A tyrosine stands in a short strand of the target, a Uma2 family endonuclease from Gemmatimonas, between an aspartate and a valine. Loops and helices complete the site, and a 63-residue minibinder lays a helix and a three-stranded sheet against it. All structures here come from modelling, and every effect on binding is predicted from them, not measured.

Target: MAMPALEQRRWTAAEVQNLPEEPGKRFECVDGELLVSPSPALAHQIALALLMTALNDYARQGQRALILPAPLDYVLDTYTVVQPDITVVPTPAGRAPTRNEAPEAAVLFVEILSPSTARYDRVVKRRRYQREGIEYWIVDVESRLIERWLGGDERPEILTEQLGWQLSGHEAAFSLDVVDYFARVHGER

Starting binder: MELEEDSKKLFKRLLAYIRSAISGGSKVTVAAYEDKEKKRLTIFVIEKKDGKTRQRIVVLKLK

Structure prediction before any mutation:
Amino acid sequence: MAMPALEQRRWTAAEVQNLPEEPGKRFECVDGELLVSPSPALAHQIALALLMTALNDYARQGQRALILPAPLDYVLDTYTVVQPDITVVPTPAGRAPTRNEAPEAAVLFVEILSPSTARYDRVVKRRRYQREGIEYWIVDVESRLIERWLGGDERPEILTEQLGWQLSGHEAAFSLDVVDYFARVHGER
Amino acid sequence: MELEEDSKKLFKRLLAYIRSAISGGSKVTVAAYEDKEKKRLTIFVIEKKDGKTRQRIVVLKLK
């Protein structure tokens, strides 16, 4: 998936953020490699909405995190700006930041796969997020599974039945019925 | 506070962006959170222009 030689130059986050807006396009870069993504399909939007609801229901119990959807530019370094489908940031104060407060650094990124960007999500973004120490979930709507990557993992955890996750400082664990989730995404419930 | 070298570069670019946005008529809000234990400074930037809002989070690393 490498671009021709002319596109092999190293993009900065600033350059990507200054690209002209194009309807139906999302621009990111990871370690200087430009990534162009199309508008998400309906199934992607449903998968996003349902997962956001589940995560927000969990976060509401203890108010220890904000669950933030794209679009949101997240700049990790001079050569990396991403727009994860979901960004989870801790709020240990037990409340959301006011509009004059910055959130803490993210602890979890979630990407919902589209066919055109799947390799970048699984290889390019995965390696970068592991290096940063951010937990990473890849939601594969077609295969009805979630891949989970932690910083030291050589292989993903593949989740097809239940996804459990513990937010630091939260009393209860998050639990997602993966079978039910994908059934709802696909209109079967 | 001393930023890592890449973060110094990133911060200079962020300041240039903010100056350009204000000069171009945008309203810009900036907030920061410092995590001294993890040596991170998270900057939240909101730009509003012509009814559009653009938000970004920038992570700077401290020595």
């Amino acid at each position: 998936m490498a671009m021709p030689a002319l596109e092999q130059r190293r993009w900065t986050a600033a350059e990507v953020q200054n690209l002209p807006e194009e309807p139906g396009k999302r621009f990111e870069c990871v370690d200087g490699e430009l990534l162009v993504s199309p508008s998400p399909a309906l199934a992607h939007q449903i998968a996003l909405a349902l997962l956001m609801t589940a995560l927000n229901d969990y976060a509401r119990q203890g108010q220890r995190a904000l669950i933030l959807p794209a679009p949101l530019d997240y700049v990790l370094d001079t050569y990396t700006v991403v727009q994860p489908d979901i960004t989870v940031v801790p709020t240990p104060a037990g409340r959301a930041p006011t509009r004059n407060e910055a959130p803490e650094a993210a602890v979890l990124f979630v990407e919902i796969l589209s066919p055109s960007t799947a390799r970048y999500d699984r290889v390019v973004k995965r390696r970068r997020y592991q290096r940063e120490g951010i937990e990473y979930w890849i939601v594969d709507v077609e295969s009805r599974l979630i891949e989970r990557w932690l910083g030291g993992d050589e292989r993903p955890e593949i989740l097809t039945e239940q996804l459990g996750w513990q937010l630091s400082g939260h009393e209860a664990a998050f639990s997602l019925d993966v079978v039910d989730y994908f059934a709802r995404v696909h209109g079967e419930r | 506070m001393e930023l890592e070298e890449d973060s110094k570069k990133l911060f200079k670019r962020l300041l240039a962006y903010i100056r350009s946005a204000i000069s171009g008529g945008s309203k810009v809000t900036v907030a920061a959170y410092e995590d001294k234990e993890k040596k991170r400074l998270t900057i939240f930037v909101i730009e509003k222009k012509d009814g559009k809002t653009r938000q970004r989070i920038v992570v700077l690393k401290l020595k």

The binder's third strand pairs with the target's strand from D73 to V75, around Y74. Its helix meets the target's D77 and T78, while its first two strands face the target loop from R99 to A105. Every change is made in the binder, and each mutant is compared with the working design, the best so far.

The first mutant is F44A/Q55M. In the second strand, F44 rests on the target's A102 and P103; in the third, Q55 grazes L72 and D73. The binder is predicted to bind about as before, and neither change is kept. A44 nearly loses touch with the loop, while M55 meets L72 and makes a backbone hydrogen bond with D73. A loss and a gain may cancel.

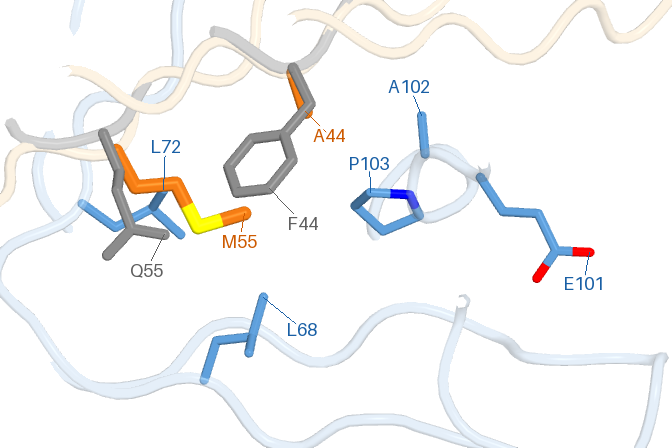
F44A/Q55M near the target's L72, A102 and P103, with old side chains gray, new ones orange and target residues blue. Only one of the repeated predictions is pictured each time, with dashes for its possible hydrogen bonds; the description keeps to bonds found in a majority of the models.

A31T alters a first-strand alanine lying against the target's E101 and A102. It is expected to leave the complex about as stable, and is set aside. Threonine reaches N100 and hydrogen-bonds to the backbone of E101 and A102, perhaps only replacing bonds to water.

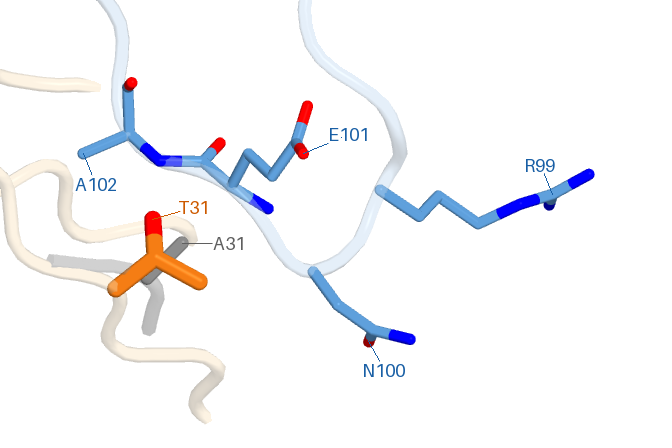
A31T beside the target's R99 to A102.

D6Q/Y33F changes a helix aspartate that hydrogen-bonds to the target's T78 and a first-strand tyrosine that covers A102 and hydrogen-bonds to E104. The mutant is predicted to bind far more weakly than the working design. No reliable bound arrangement emerges. Losing either the short carboxylate or the hydroxyl could be responsible.

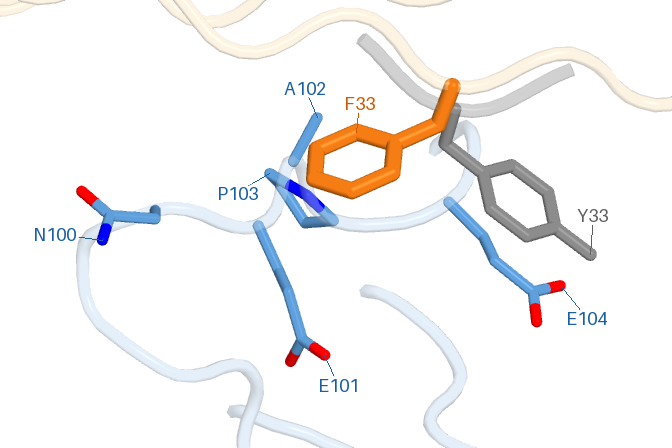
Y33F, overlaid on the earlier design's pose, beside the target's N100 to E104.

In L10I/R56Y, the helix leucine starts against the target's V75 and D77, and the third-strand arginine touches D73 and hydrogen-bonds to Q17. With these changes, modelled affinity falls. I10 shifts from V75 toward T78, Y56 keeps only D73, and binder D6 loses hydrogen bonds to T78. New contacts around the target's A105 apparently cannot compensate.

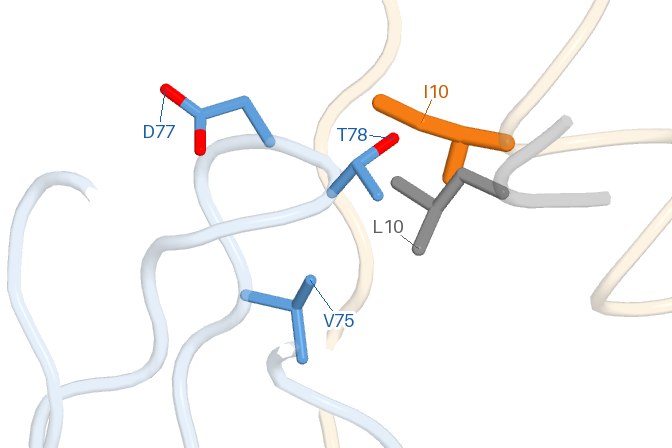
L10I beside the target's V75, D77 and T78.

R54E reverses the charge of a third-strand residue that hydrogen-bonds to the backbone of the target's Q17. The model indicates severely impaired binding and cannot place the binder with confidence. Glutamate cannot donate that bond, and it is probably repelled by the target's nearby D73.

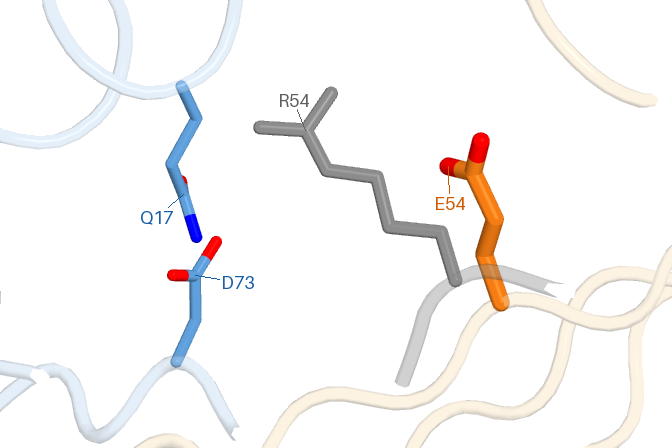
R54E with the target's Q17 and D73.

D6E/R54F revisits the binder's hydrogen bonds to the target's T78 and Q17. The binder is now predicted to bind much less readily, again without a dependable pose. Phenylalanine lacks arginine's charge and donors, while glutamate keeps aspartate's charge at a longer reach. Their effects cannot be separated.

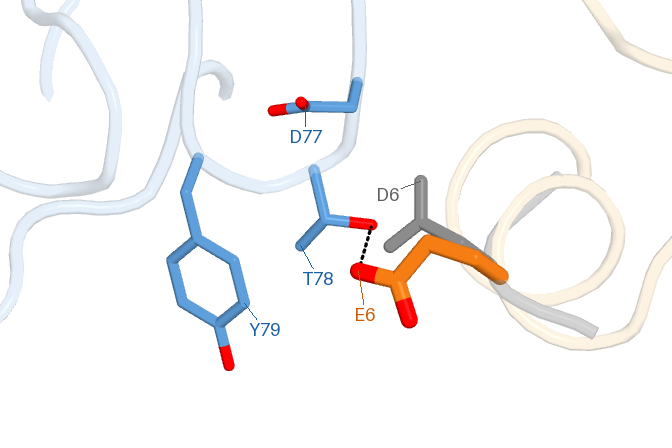
D6E beside the target's D77, T78 and Y79.

D6L/I57L pairs the same aspartate with the third-strand isoleucine, which nestles among the target's L72, Y74 and P103 and bonds through its backbone to D73 and V75. The pair is expected to weaken the complex greatly. Its geometry is left uncertain. Leucine has no side-chain hydrogen bond to offer T78, though the altered shape at 57 may also contribute.

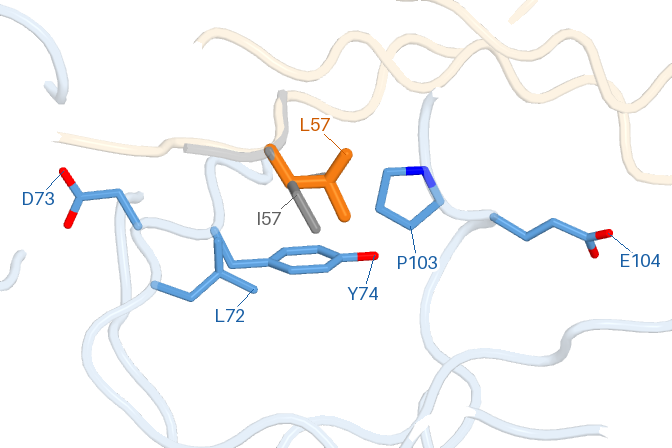
I57L among the target's L72, Y74 and P103.

T42V replaces a second-strand threonine that only brushes the target's A102 to A105. The mutant is predicted to bind more strongly and becomes the working design. V42 settles against A105, and binder K61 gains a hydrogen bond to the backbone of the target's L76. Exchanging a hydroxyl for a methyl preserves the branched shape that strands favor and probably suits alanine's nonpolar surface.

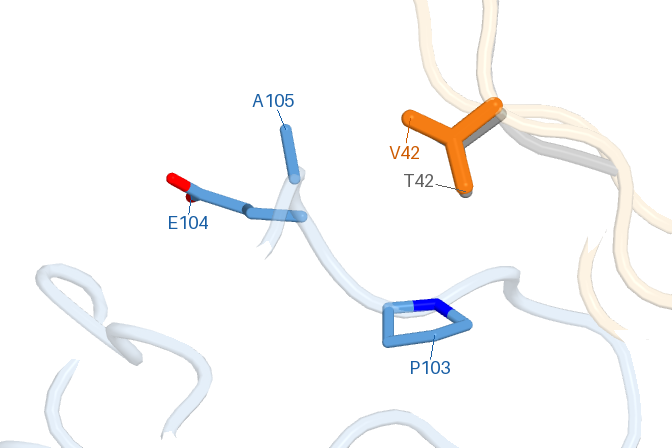
T42V beside the target's P103, E104 and A105.

Y33K/Q55M changes the tyrosine bonded to the target's E104 and the glutamine at the fringe of D73. Computed affinity rises, and both changes are carried forward. K33 forms a salt bridge with E104, lies along A102 and P103, and hydrogen-bonds to the A102 backbone. M55 extends the strand pairing at D73, and binder R54 bridges to that aspartate, though some polar contacts elsewhere lapse. Lysine plausibly suits the acidic loop, but neither change is tested alone.

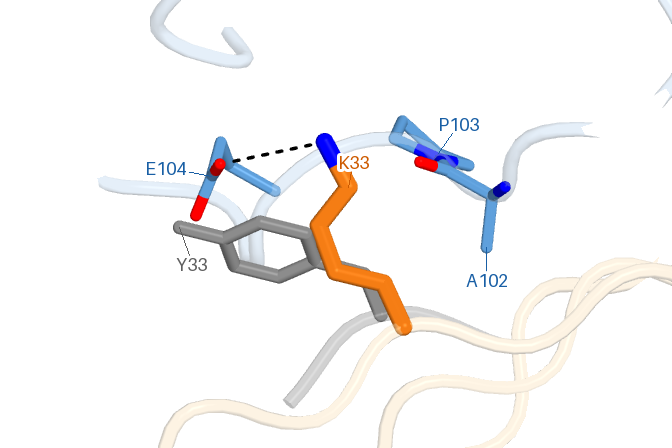
Y33K beside the target's A102, P103 and E104.

R13S/Y17Q alters the binder's helix, where R13 skims the target's T12, A14 and T78 and Y17 has no lasting partner. The model indicates improved binding, and both changes join the working design. S13 stays marginal, while the binder's new Q17 touches the target's A14 and hydrogen-bonds to the target's own Q17. Trimming two bulky side chains may let the helices meet more neatly.

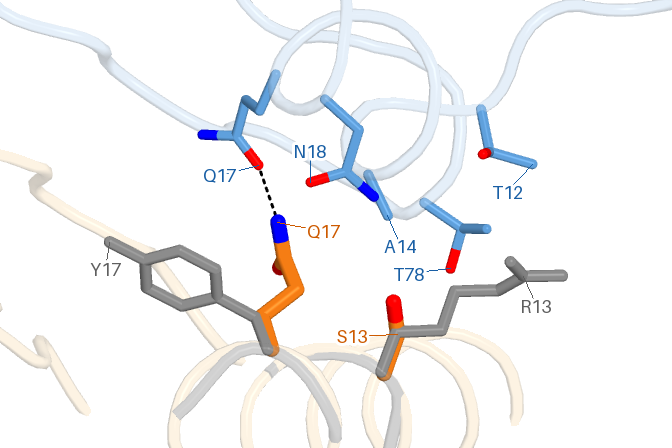
R13S/Y17Q facing the target's T12, A14, Q17, N18 and T78.

In A31R/K33Q, the alanine starts against the target's N100 to A102, and the lysine holds the bridge to E104. The binder is predicted to bind less readily. R31 hydrogen-bonds to the backbone of R99 but brings two positive charges together, and Q33 retains only A102. Repulsion and the lost salt bridge are both plausible costs.

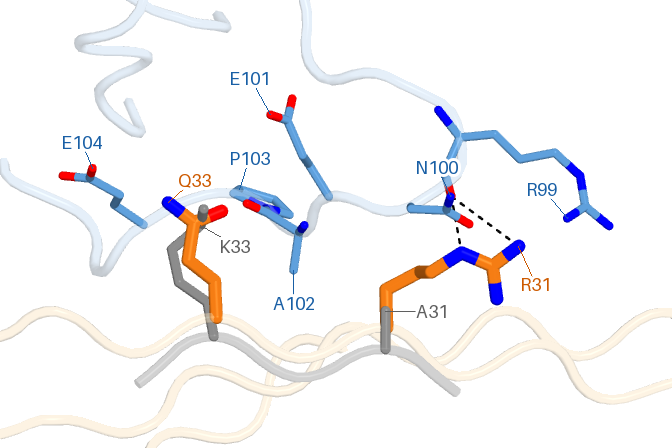
A31R/K33Q along the target's R99 to E104.

K9Y/I57K changes a helix lysine that touches the target's T78 and hydrogen-bonds to Y79, along with the isoleucine among L72, Y74 and P103. A much weaker complex is expected. The model finds no convincing way to dock it. A charge in that nonpolar hollow is probably costly, although the tyrosine may share the blame.

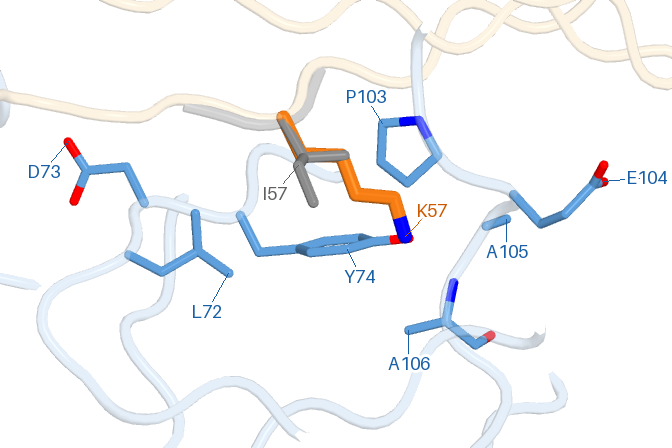
I57K, overlaid on the earlier design's pose, near the target's L72, Y74 and P103.

L10F/R54M replaces the leucine against the target's V75 and D77 and the arginine, which now only skirts the target's Q17. Predicted binding is far below that of the working design. F10 touches V75 and T78, M54 finds no regular partner, and binder D6 loses hydrogen bonds to T78. The ring may displace the helix, and methionine removes a positive charge near the target's D73.

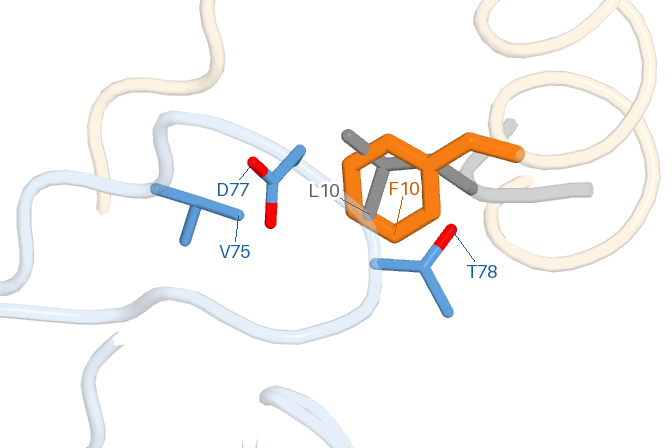
L10F beside the target's V75, D77 and T78.

A31V/M55N changes the alanine against the target's N100 to A102 and the methionine paired with D73. Modelled affinity drops. V31 keeps the same neighbors, but N55 loses the backbone bond and binder K33 slips off the target's P103. Asparagine is a poor strand former and may fray the pairing, though an effect of valine cannot be excluded.

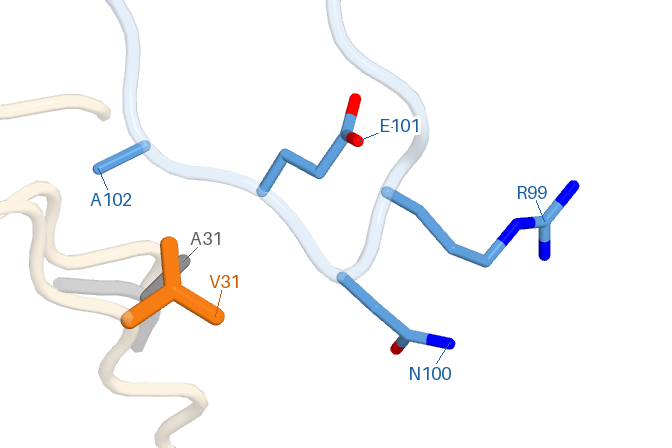
A31V beside the target's R99 to A102.

L10N/M55L alters the leucine against the target's V75 and D77 and the same methionine. The model indicates essentially unaltered binding, so the working design stands. L55 preserves the backbone bond to D73. N10 trades its old partners for contact and a backbone hydrogen bond with T78, and binder D6 keeps its bonds. Position 10 evidently need not be nonpolar.

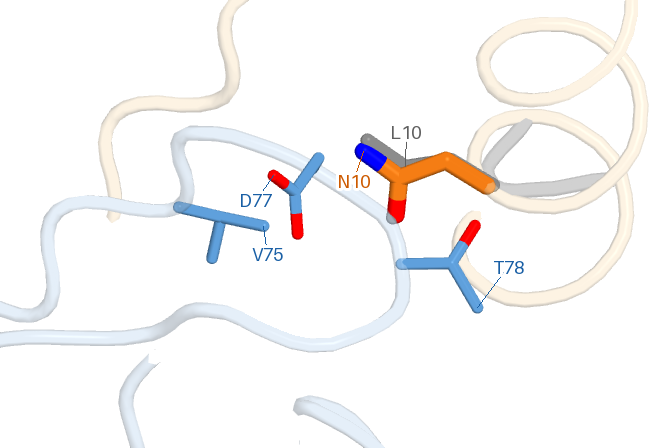
L10N beside the target's V75, D77 and T78.

L10R changes that leucine alone, at its contact with the target's V75 and D77. The binder is predicted to bind far less readily. R10 touches D77 without forming a salt bridge, V75 is abandoned, and binder D6 loses hydrogen bonds to T78. Since asparagine also leaves V75, the likelier fault is a long side chain unseating the helix.

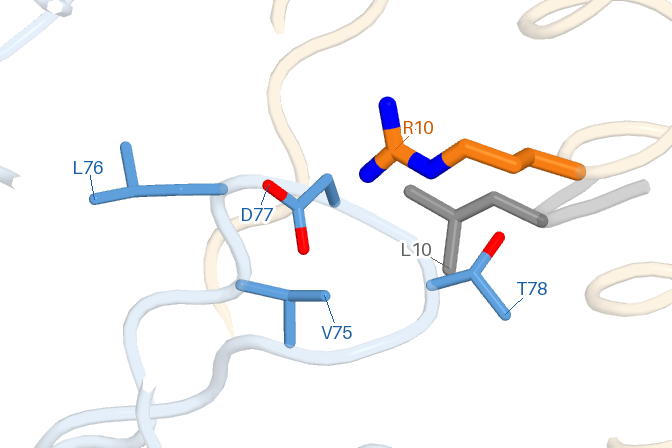
L10R beside the target's V75 to T78.

L10P/K52L again replaces the leucine at the target's V75 and D77, together with a third-strand lysine that forms a salt bridge with E21. These changes are expected to weaken the complex sharply. P10 touches only T78, L52 scarcely reaches E21, and binder D6 again loses hydrogen bonds to T78. Proline probably distorts the helix, and the missing bridge may add to the cost.

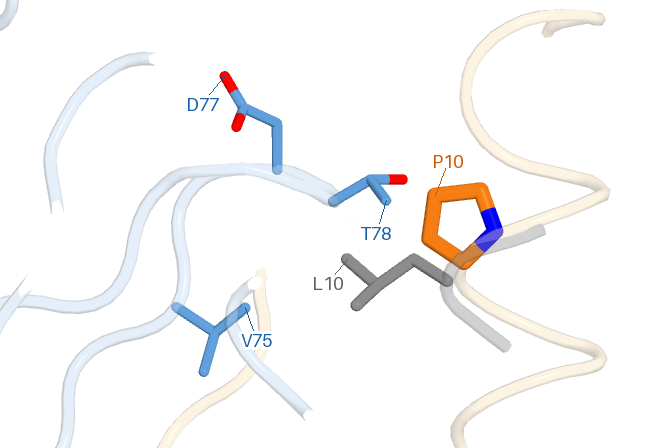
L10P beside the target's V75, D77 and T78.

V42W/I57L changes the valine on the target's A105 and the isoleucine among L72, Y74 and P103. Weaker binding than the working design is predicted. W42 gains no partner beyond A105, L57 keeps the strand pairing but loses L72, and binder K33 leaves P103. Tryptophan may crowd the loop, or leucine may fill the hollow less well.

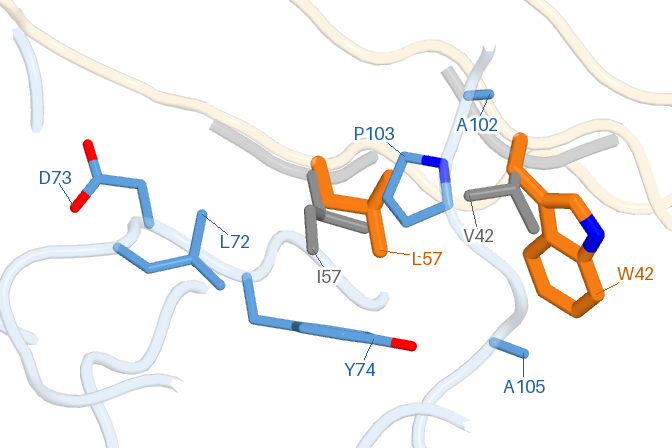
V42W/I57L near the target's L72, Y74, P103 and A105.

The best design overall carries R13S/Y17Q/Y33K/T42V/Q55M. It is predicted to bind far better than the starting binder, with a confidently modelled interface.

Final binder: MELEEDSKKLFKSLLAQIRSAISGGSKVTVAAKEDKEKKRLVIFVIEKKDGKTRMRIVVLKLK

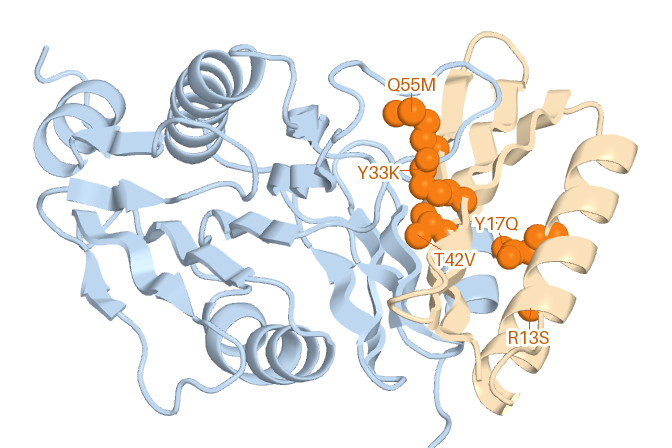
The final complex, with the target pale blue, the binder pale orange and side chains that differ from the start as orange spheres.

The predictions favor a binder whose edge strand pairs with the target's D73 to V75 through positions 55, 57 and 59. That means a strand-compatible methionine or leucine at 55 and isoleucine at 57, among the target's L72, Y74 and P103. Against the target's loop, they favor valine at 42 on A105, lysine at 33 beside E104 and a small residue at 31. Positive side chains at 52, 54 and 61 complement the target's E21, D73 and E132, with the clearest evidence for R54.

In the helix, the predictions favor aspartate at 6 bonded to the target's T78, a residue at 10 that leaves those bonds intact, as leucine and asparagine do, and serine with glutamine at 13 and 17. The clearest things to avoid are glutamate at 54 and arginine at 10. Paired changes also warn, less directly, against replacing D6, putting proline or a ring at 10, burying a charge at 57, and setting arginine beside the target's R99.